The starting design is a 63-residue minibinder against Bos d 2, an allergen from cattle.

Target sequence: QETPAEIDPSKIPGEWRIIYAAADNKDKIVEGGPLRNYYRRIECINDCESLSITFYLKDQGTCLLLTEVAKRQEGYVYVLEFYGTNTLEVIHVSENMLVTYVENYDGERITKMTEGLAKGTSFTPEELEKYQQLNSERGVPNENIENLIKTDNCPP

Starting binder: MEEEKEIVAVSRSPARYNKKTGLYSWFLAAFYEDDDGINRLARSYLYKSKDKDADDFEEKLLR

The two are predicted to dock like this:
Amino acid sequence: QETPAEIDPSKIPGEWRIIYAAADNKDKIVEGGPLRNYYRRIECINDCESLSITFYLKDQGTCLLLTEVAKRQEGYVYVLEFYGTNTLEVIHVSENMLVTYVENYDGERITKMTEGLAKGTSFTPEELEKYQQLNSERGVPNENIENLIKTDNCPP
Amino acid sequence: MEEEKEIVAVSRSPARYNKKTGLYSWFLAAFYEDDDGINRLARSYLYKSKDKDADDFEEKLLR
Repeated sequence: QETPAEIDPSKIPGEWRIIYAAADNKDKIVEGGPLRNYYRRIECINDCESLSITFYLKDQGTCLLLTEVAKRQEGYVYVLEFYGTNTLEVIHVSENMLVTYVENYDGERITKMTEGLAKGTSFTPEELEKYQQLNSERGVPNENIENLIKTDNCPP
Repeated sequence: MEEEKEIVAVSRSPARYNKKTGLYSWFLAAFYEDDDGINRLARSYLYKSKDKDADDFEEKLLR
């Protein structure tokens, strides 16, 4: 049995930029979608029992800076309310890459989504391949990948 | 006793159309400002209407 056994929690906090997102329901992550969120920072609270996530949401082209707190449920699965009920799981973290898997329930539909984050502004070819592998493992279609970094024109 | 939060911003997603129901839908949100001056979600709704130009969103967000 493999846990997400390669998660080093000391690598979770830091400054992060979202490079890609993918979802089985693209409506959530296309331009103007509620889950098209441009990451800036993840902070651990109380030894990562909570994550403080700071990011921008665009409203009609205007960047709105937000912070939300996700509370640990078990392992590296966190829960938060944001346009519905979400579980957010850290499924991969390395020196320069962090991938989340999110299930969002908006009151009617469950959306399965991943977010590929980097310390820089791009993935290497190996990191892109890893991201695509993780999408496949979670049933998130790779044809639905959105290139978020290209539309991240929000402040630092 | 919960502290009353003043809404400082609202947002609306683009409309989506469901052919099976004939309804448009929007994700609406209201935000308050936390103690550090940063926005946080106060509440959100999945709002539906037959009218693609529906504009009673403020009532939904402020209730």

All structures and binding effects described here are computed, and none comes from an experiment.

The binder lays a beta sheet against the target. At one side, its Asn39 pairs backbone to backbone with target Leu65 and Thr67, while its Phe31 covers target Leu57, Leu64 and Leu66. In the middle, binder Phe27, Ala29 and Ser44 surround target Tyr83. At the charged side, binder Arg16 and Lys48 form salt bridges with target Asp27 and Glu108, respectively. Each candidate is made from the best design so far, the parent, and compared with it.

## Candidate 1

The mutations are histidine in place of Ser11, aspartate in place of Phe27 and isoleucine in place of Leu46. The serine touches target Asp59, the phenylalanine target Lys28, Pro34, Tyr83 and Asp106, and the leucine target Glu108.

The set is computed to be favorable and becomes the parent. Binder His11 reaches target Leu57 and hydrogen-bonds to target Tyr83 and the Gly32 backbone. Binder Asp27 forms a salt bridge with target Lys28, despite lying near the target's acidic Asp27 and Asp106, and binder Ile46 adds contact with that Asp106. The new polar bonds plausibly supply the gain, though no mutation is isolated.

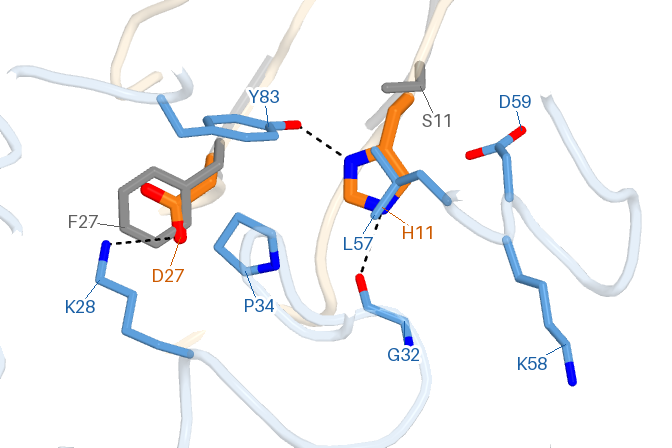
Aspartate in place of Phe27 and histidine in place of Ser11 (old side chains gray, new ones orange), with target Lys28, Gly32 and Tyr83 in blue. Dashes in these pictures mark polar contacts in a single prediction; a bond that most other predictions lack is treated as absent in the text.

## Candidate 2

This candidate has aspartate in place of Pro14, a loop residue resting on target Gly32. Predicted affinity falls. The aspartate makes a backbone hydrogen bond with Gly32, but binder His11 loses its own bond there, and binder Arg12 loses one to target Asp59. Proline's rigid ring may hold these neighbors in position.

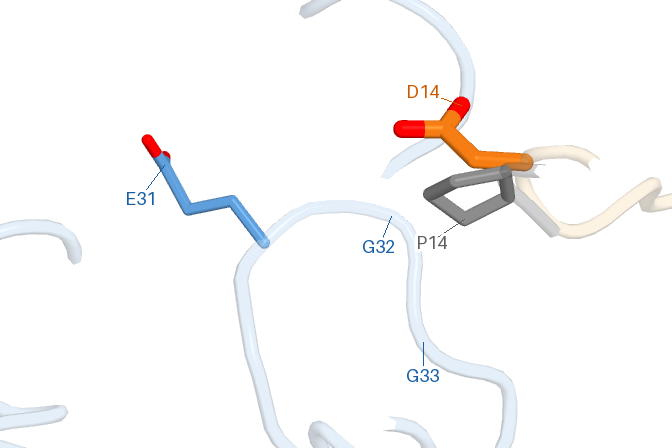
Aspartate in place of Pro14, beside target Glu31, Gly32 and Gly33.

## Candidate 3

Leucine goes in place of Ala29, isoleucine in place of Phe31 and leucine in place of Asn39. The alanine sits against target Tyr83, the phenylalanine spans target Leu57, Leu64, Leu66 and Phe82, and the asparagine bonds to target Leu65 and Thr67.

Together they are predicted to be very harmful. Binder Ile31 touches only target Leu66. Binder Leu29 meets target Phe82 and Tyr83, while binder His11 loses Tyr83. Reduced hydrophobic coverage and crowding at the tyrosine could both contribute.

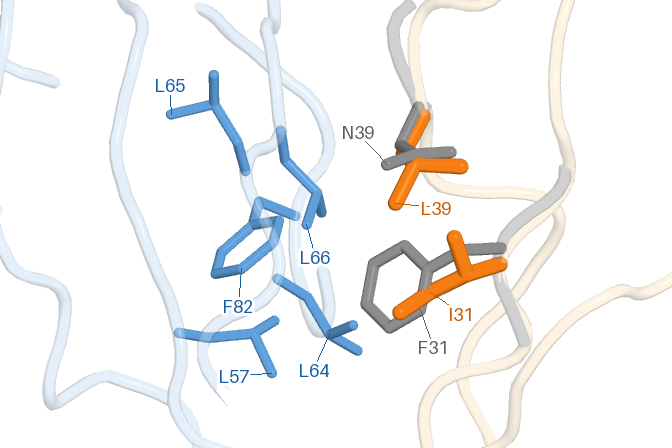
Leucine in place of Asn39 and isoleucine in place of Phe31, with target Leu57, Leu64, Leu66 and Phe82.

## Candidate 4

Here the binder has lysine in place of Pro14, leucine in place of both Ala29 and Asn39, and glycine in place of Asp56. The first three positions contact target Gly32, Tyr83 and the Leu65 to Thr67 strand, respectively; the last is in a helix and has no steady target contact.

Predicted affinity falls sharply. Binder Lys14 only grazes target Glu31, binder Leu39 trades hydrogen bonds for nonpolar contact, and binder His11 again loses target Tyr83. Since binder Phe31 is retained, suspicion shifts toward crowding at position 29 or the missing proline, although glycine could also weaken the helix.

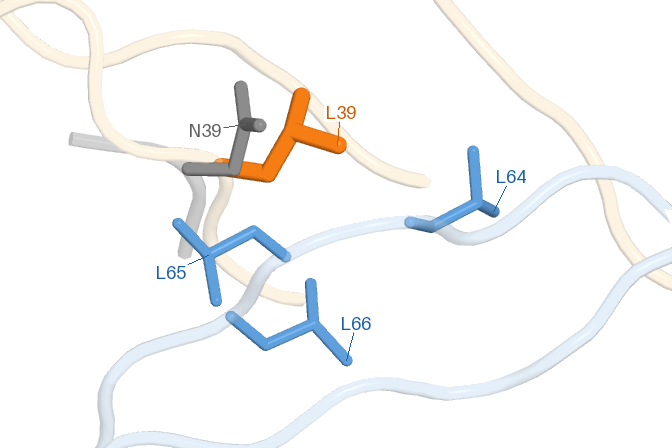
Leucine in place of Asn39, alongside target Leu64, Leu65 and Leu66.

## Candidate 5

Lysine in place of Pro14 is combined with leucine in place of Ala29, isoleucine in place of Phe31 and leucine in place of Asn39. The old residues touch target Gly32, Tyr83, the leucine patch and Thr67.

The combination is computed to be strongly unfavorable. Binder Ile31 again reaches only target Leu66. Binder Lys14 bonds to the backbone of target Gly32, and binder His11 and Arg12 lose the same bonds as in candidate 2. Several disturbances probably add up.

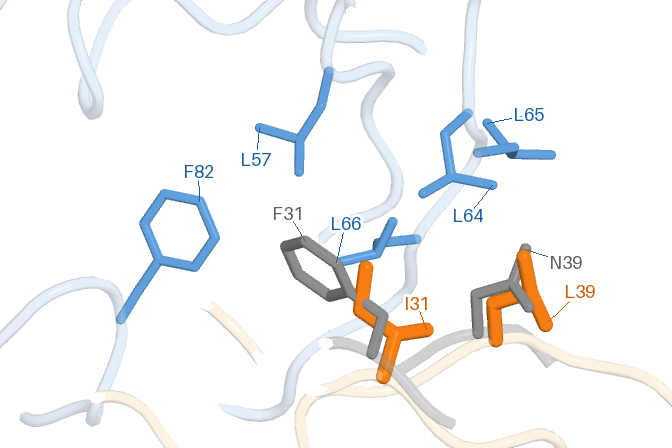
Leucine in place of Asn39 and isoleucine in place of Phe31, near target Leu64, Leu65, Leu66 and Phe82.

## Candidate 6

The single mutation is serine in place of Leu41, which leans on target Phe82 and bonds through its backbone to target Glu68. It is predicted to be harmless but no real help, so the parent stays. Serine keeps the backbone bond and adds hydrogen bonds to target Glu68 and the Glu81 backbone. These seem to offset the lost hydrophobic contact.

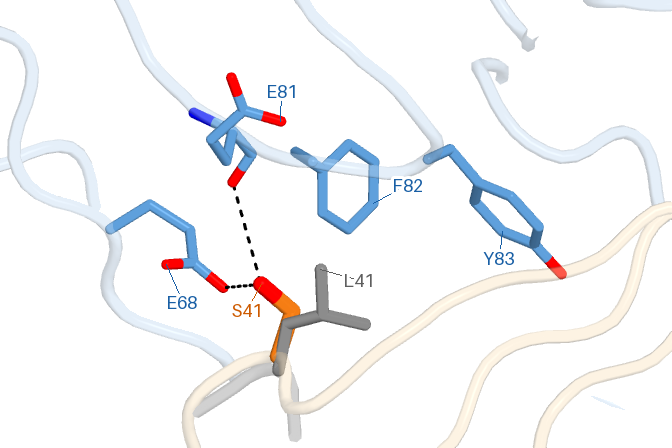
Serine in place of Leu41, with target Glu68, Glu81 and Phe82.

## Candidate 7

This candidate carries isoleucine in place of Val10, valine in place of His11 and isoleucine in place of Ala29. Binder Val10 only brushes target Asp59, the histidine bonds to target Gly32 and Tyr83, and the alanine adjoins that tyrosine.

Predicted affinity falls a long way. Binder Val11 retains only contact with target Asp59, and binder Ile29 lies against target Pro34 and Tyr83. Valine's side chain cannot replace histidine's hydrogen bonds, and bulk at position 29 may compound the loss.

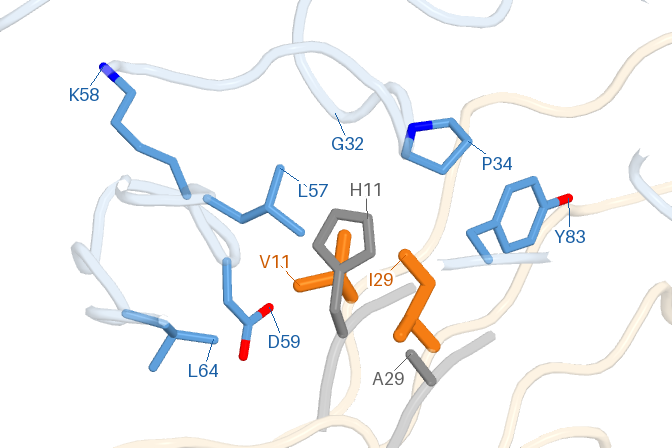
Valine in place of His11 and isoleucine in place of Ala29, with target Gly32, Pro34, Asp59 and Tyr83.

## Candidate 8

The mutations are valine in place of both His11 and Leu61, and tyrosine in place of both Leu41 and Ile46. In the parent, His11 links target Gly32 and Tyr83, Leu41 touches target Phe82, Ile46 touches target Asp106 and Glu108, and Leu61 has no lasting contact.

The result is computed to be unfavorable. Binder Tyr41 spreads over target Glu81, Phe82 and Tyr83, and binder Tyr46 keeps the isoleucine's partners. However, the histidine's hydrogen bonds are gone, as is the backbone bond from binder Ala29 to target Tyr83, which probably outweighs the added surface.

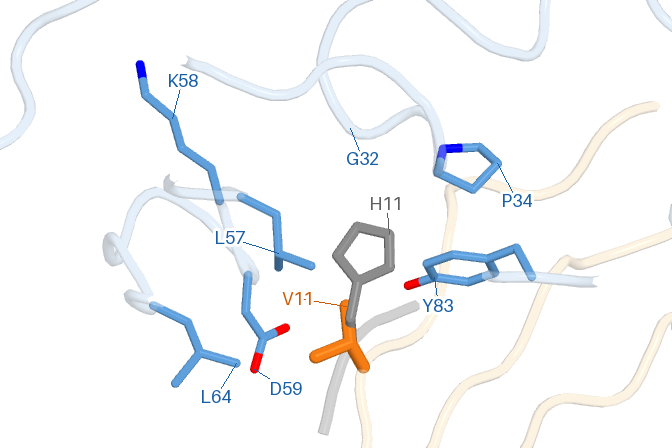
Valine in place of His11, among target Gly32, Leu57, Asp59 and Tyr83.

## Candidate 9

Glutamine goes in place of Ile38, which lies against target Thr67. Predicted affinity rises slightly, and this becomes the parent. Glutamine keeps the contact, while neighboring binder Arg40 settles onto Thr67 and regains a salt bridge with target Glu68 that the starting design has. The small benefit may therefore be indirect.

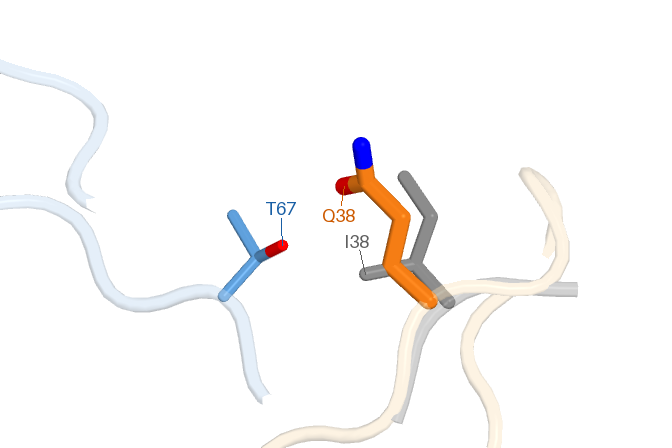
Glutamine in place of Ile38, next to target Thr67.

## Candidate 10

The binder receives valine in place of His11, phenylalanine in place of Ala29, and tyrosine in place of both Asp27 and Ile46. The histidine, alanine and aspartate all touch target Tyr83, the aspartate also pairs with target Lys28, and the isoleucine meets target Asp106 and Glu108.

The set is predicted to be very harmful. The binder cannot be placed reliably on the target, so its new contacts are unknown. Adding large rings while removing polar anchors may simply spoil the fit.

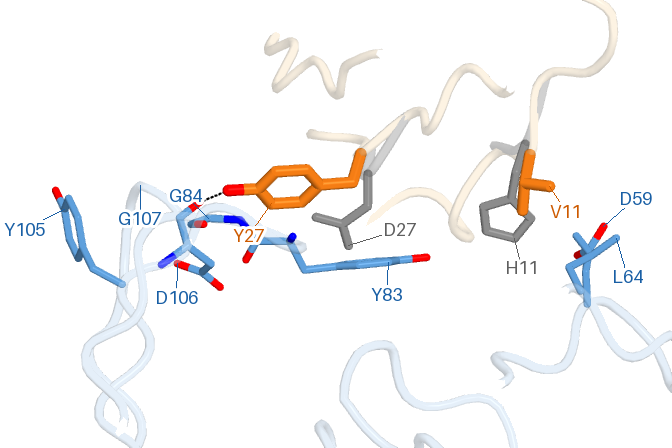
Tyrosine in place of Asp27 and valine in place of His11, with the old binder overlaid on the new pose near target Asp59, Tyr83 and Asp106.

## Candidate 11

One strand takes tryptophan in place of Asn39, histidine in place of Arg40, alanine in place of Leu41 and isoleucine in place of Ser44. The first three old residues bond along target Leu65, Thr67 and Glu68, and the serine touches target Tyr83.

This is computed to be strongly unfavorable. Binder Trp39 covers target Leu64 to Leu66, but binder His40 makes no salt bridge and Ala41 loses steady contact. Binder Ile44 still touches target Tyr83. Losing the hold on target Glu68 and Phe82 is a likely cost.

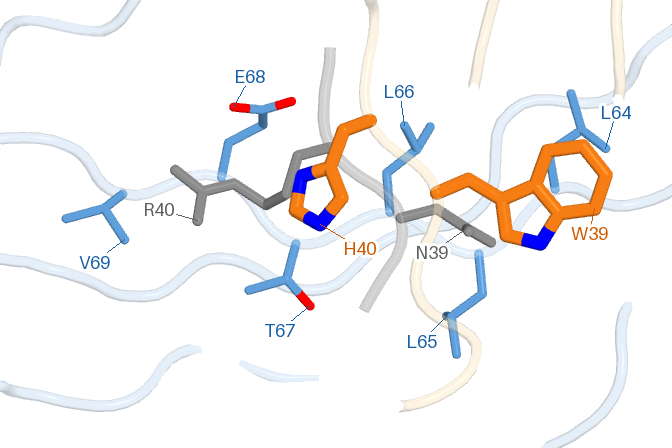
Tryptophan in place of Asn39 and histidine in place of Arg40, along target Leu64 to Val69.

## Candidate 12

This candidate has leucine in place of Ala29, glutamate in place of Asp35 and isoleucine in place of Gln38. The alanine contacts target Tyr83, the glutamine contacts target Thr67, and the aspartate has no steady partner on the target.

Predicted affinity falls. Binder Leu29 presses on target Pro34 and Tyr83, and binder His11 loses its hydrogen bond to the tyrosine. Because the reversal at position 38 undoes only a slight gain, bulk at position 29 is the likeliest cause, though it is not isolated.

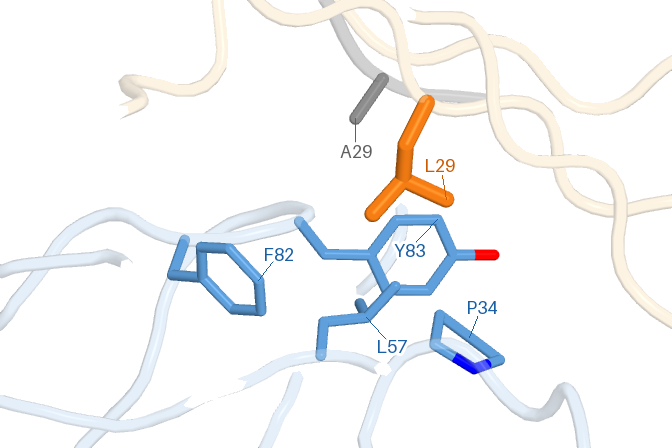
Leucine in place of Ala29, with target Pro34, Leu57, Phe82 and Tyr83.

## Candidate 13

Histidine goes in place of Pro14, the loop contact with target Gly32. The mutation is predicted to be harmful. The new residue bonds to the backbones of target Asp27 and Gly32, yet binder His11 and Arg12 lose their bonds to target Gly32 and Asp59. As with aspartate here, new bonds apparently do not repay the disturbance nearby.

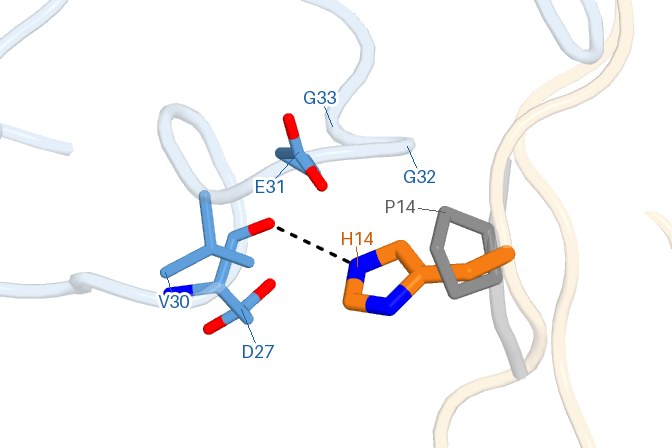
Histidine in place of Pro14, near target Asp27, Glu31 and Gly32.

## Candidate 14

The mutations are serine in place of His11, leucine in place of Asn39 and arginine in place of Ile46. The histidine bonds to target Gly32 and Tyr83, the asparagine bonds to target Leu65 and Thr67, and the isoleucine rests on target Asp106 and Glu108.

Predicted affinity falls steeply. Binder Ser11 reaches only target Asp59, and binder Leu39 lies on target Leu64 and Leu66. Binder Arg46 forms salt bridges with target Asp106 and Glu108 but approaches the target's positive Lys28 and Arg109. Losing the histidine probably matters, and repulsion may offset the new bridges.

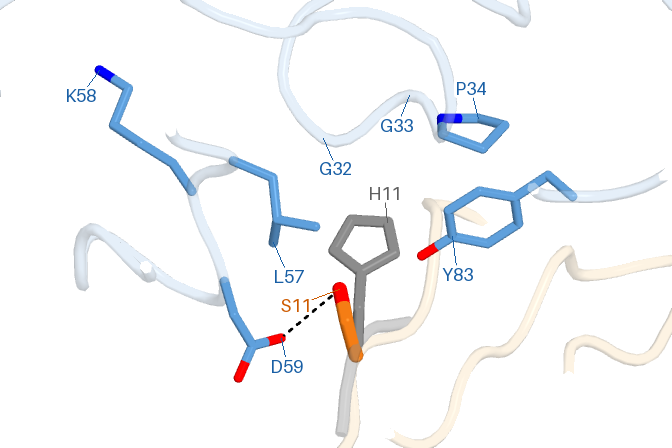
Serine in place of His11, with target Gly32, Asp59 and Tyr83.

## Candidate 15

Phenylalanine goes in place of Leu28, asparagine in place of Asp36, and leucine in place of both Asn39 and Lys60. Binder Asn39 bonds to target Leu65 and Thr67, binder Leu28 skims target Tyr83, and the other two make no consistent contact.

The set is predicted to be slightly helpful and is carried forward. Binder Leu39 gives up the hydrogen bonds to rest on target Leu64 and Leu66, while binder Phe28 remains marginal to the interface. Leucine suits that nonpolar patch, but the gain could also come from the other mutations.

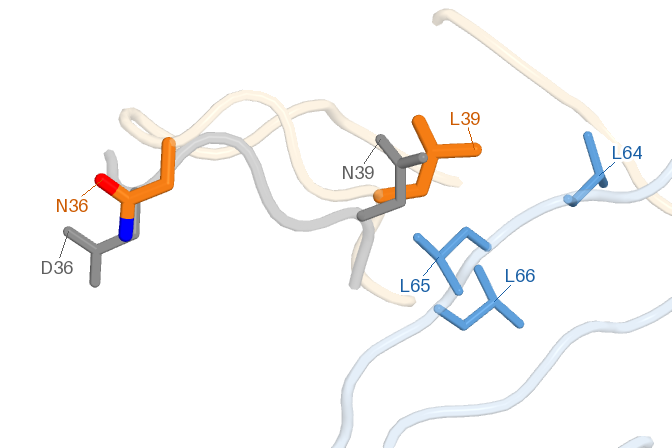
Leucine in place of Asn39 and asparagine in place of Asp36, with target Leu64, Leu65 and Leu66.

## Candidate 16

The mutation is glycine in place of Pro14, which sits on target Gly32. It is computed to be strongly unfavorable. Glycine hardly reaches Gly32, and binder His11 loses a hydrogen bond to the backbone of target Lys58. A looser loop with less contact surface is the likely explanation, consistent with the other replacements of this proline.

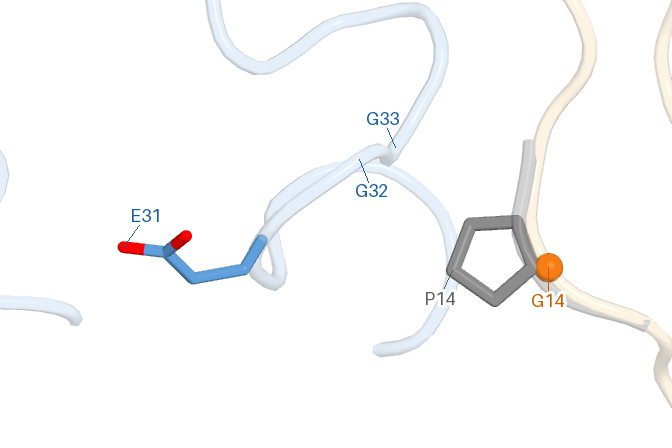
Glycine in place of Pro14, beside target Glu31, Gly32 and Gly33.

## The resulting design and what the target favors

Candidate 15 is the best design, with a confidently modelled interface and a predicted affinity far above that of the start. It carries His11, Asp27 and Ile46 from candidate 1, Gln38 from candidate 9, and its own Phe28, Asn36, Leu39 and Leu60.

Final binder: MEEEKEIVAVHRSPARYNKKTGLYSWDFAAFYEDDNGQLRLARSYIYKSKDKDADDFEELLLR

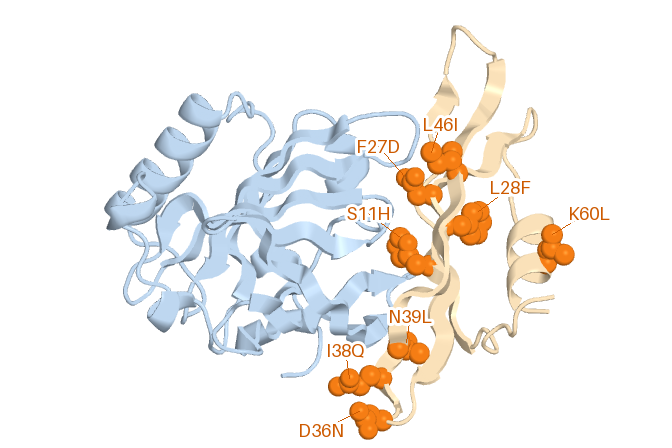
The final complex, with the target pale blue, the binder pale orange and side chains that differ from the start as orange spheres.

The predictions favor a close fit around target Tyr83. On the binder, that means histidine at 11 to link the tyrosine with the target backbone, a small alanine at 29, and a rigid proline at 14 against target Gly32. The evidence for proline is the most direct, since positions 11 and 29 change only alongside others.

Around this center, the favored binder covers target Leu64, Leu66 and Phe82 with an aromatic ring at 31, and accepts leucine or asparagine at 39. Binder Asp27, Arg40 and Lys48 pair with target Lys28, Glu68 and Glu108, respectively, although none of these bridges is tested alone. Binder position 41 takes leucine or serine, both keeping the backbone bond to target Glu68, and position 38 slightly prefers glutamine to isoleucine.

The predictions argue against replacing binder Pro14 or His11, enlarging Ala29, or shrinking Phe31. They also disfavor adding large rings or extra salt bridges when the hydrogen bonds around target Gly32 and Tyr83 are lost in the exchange.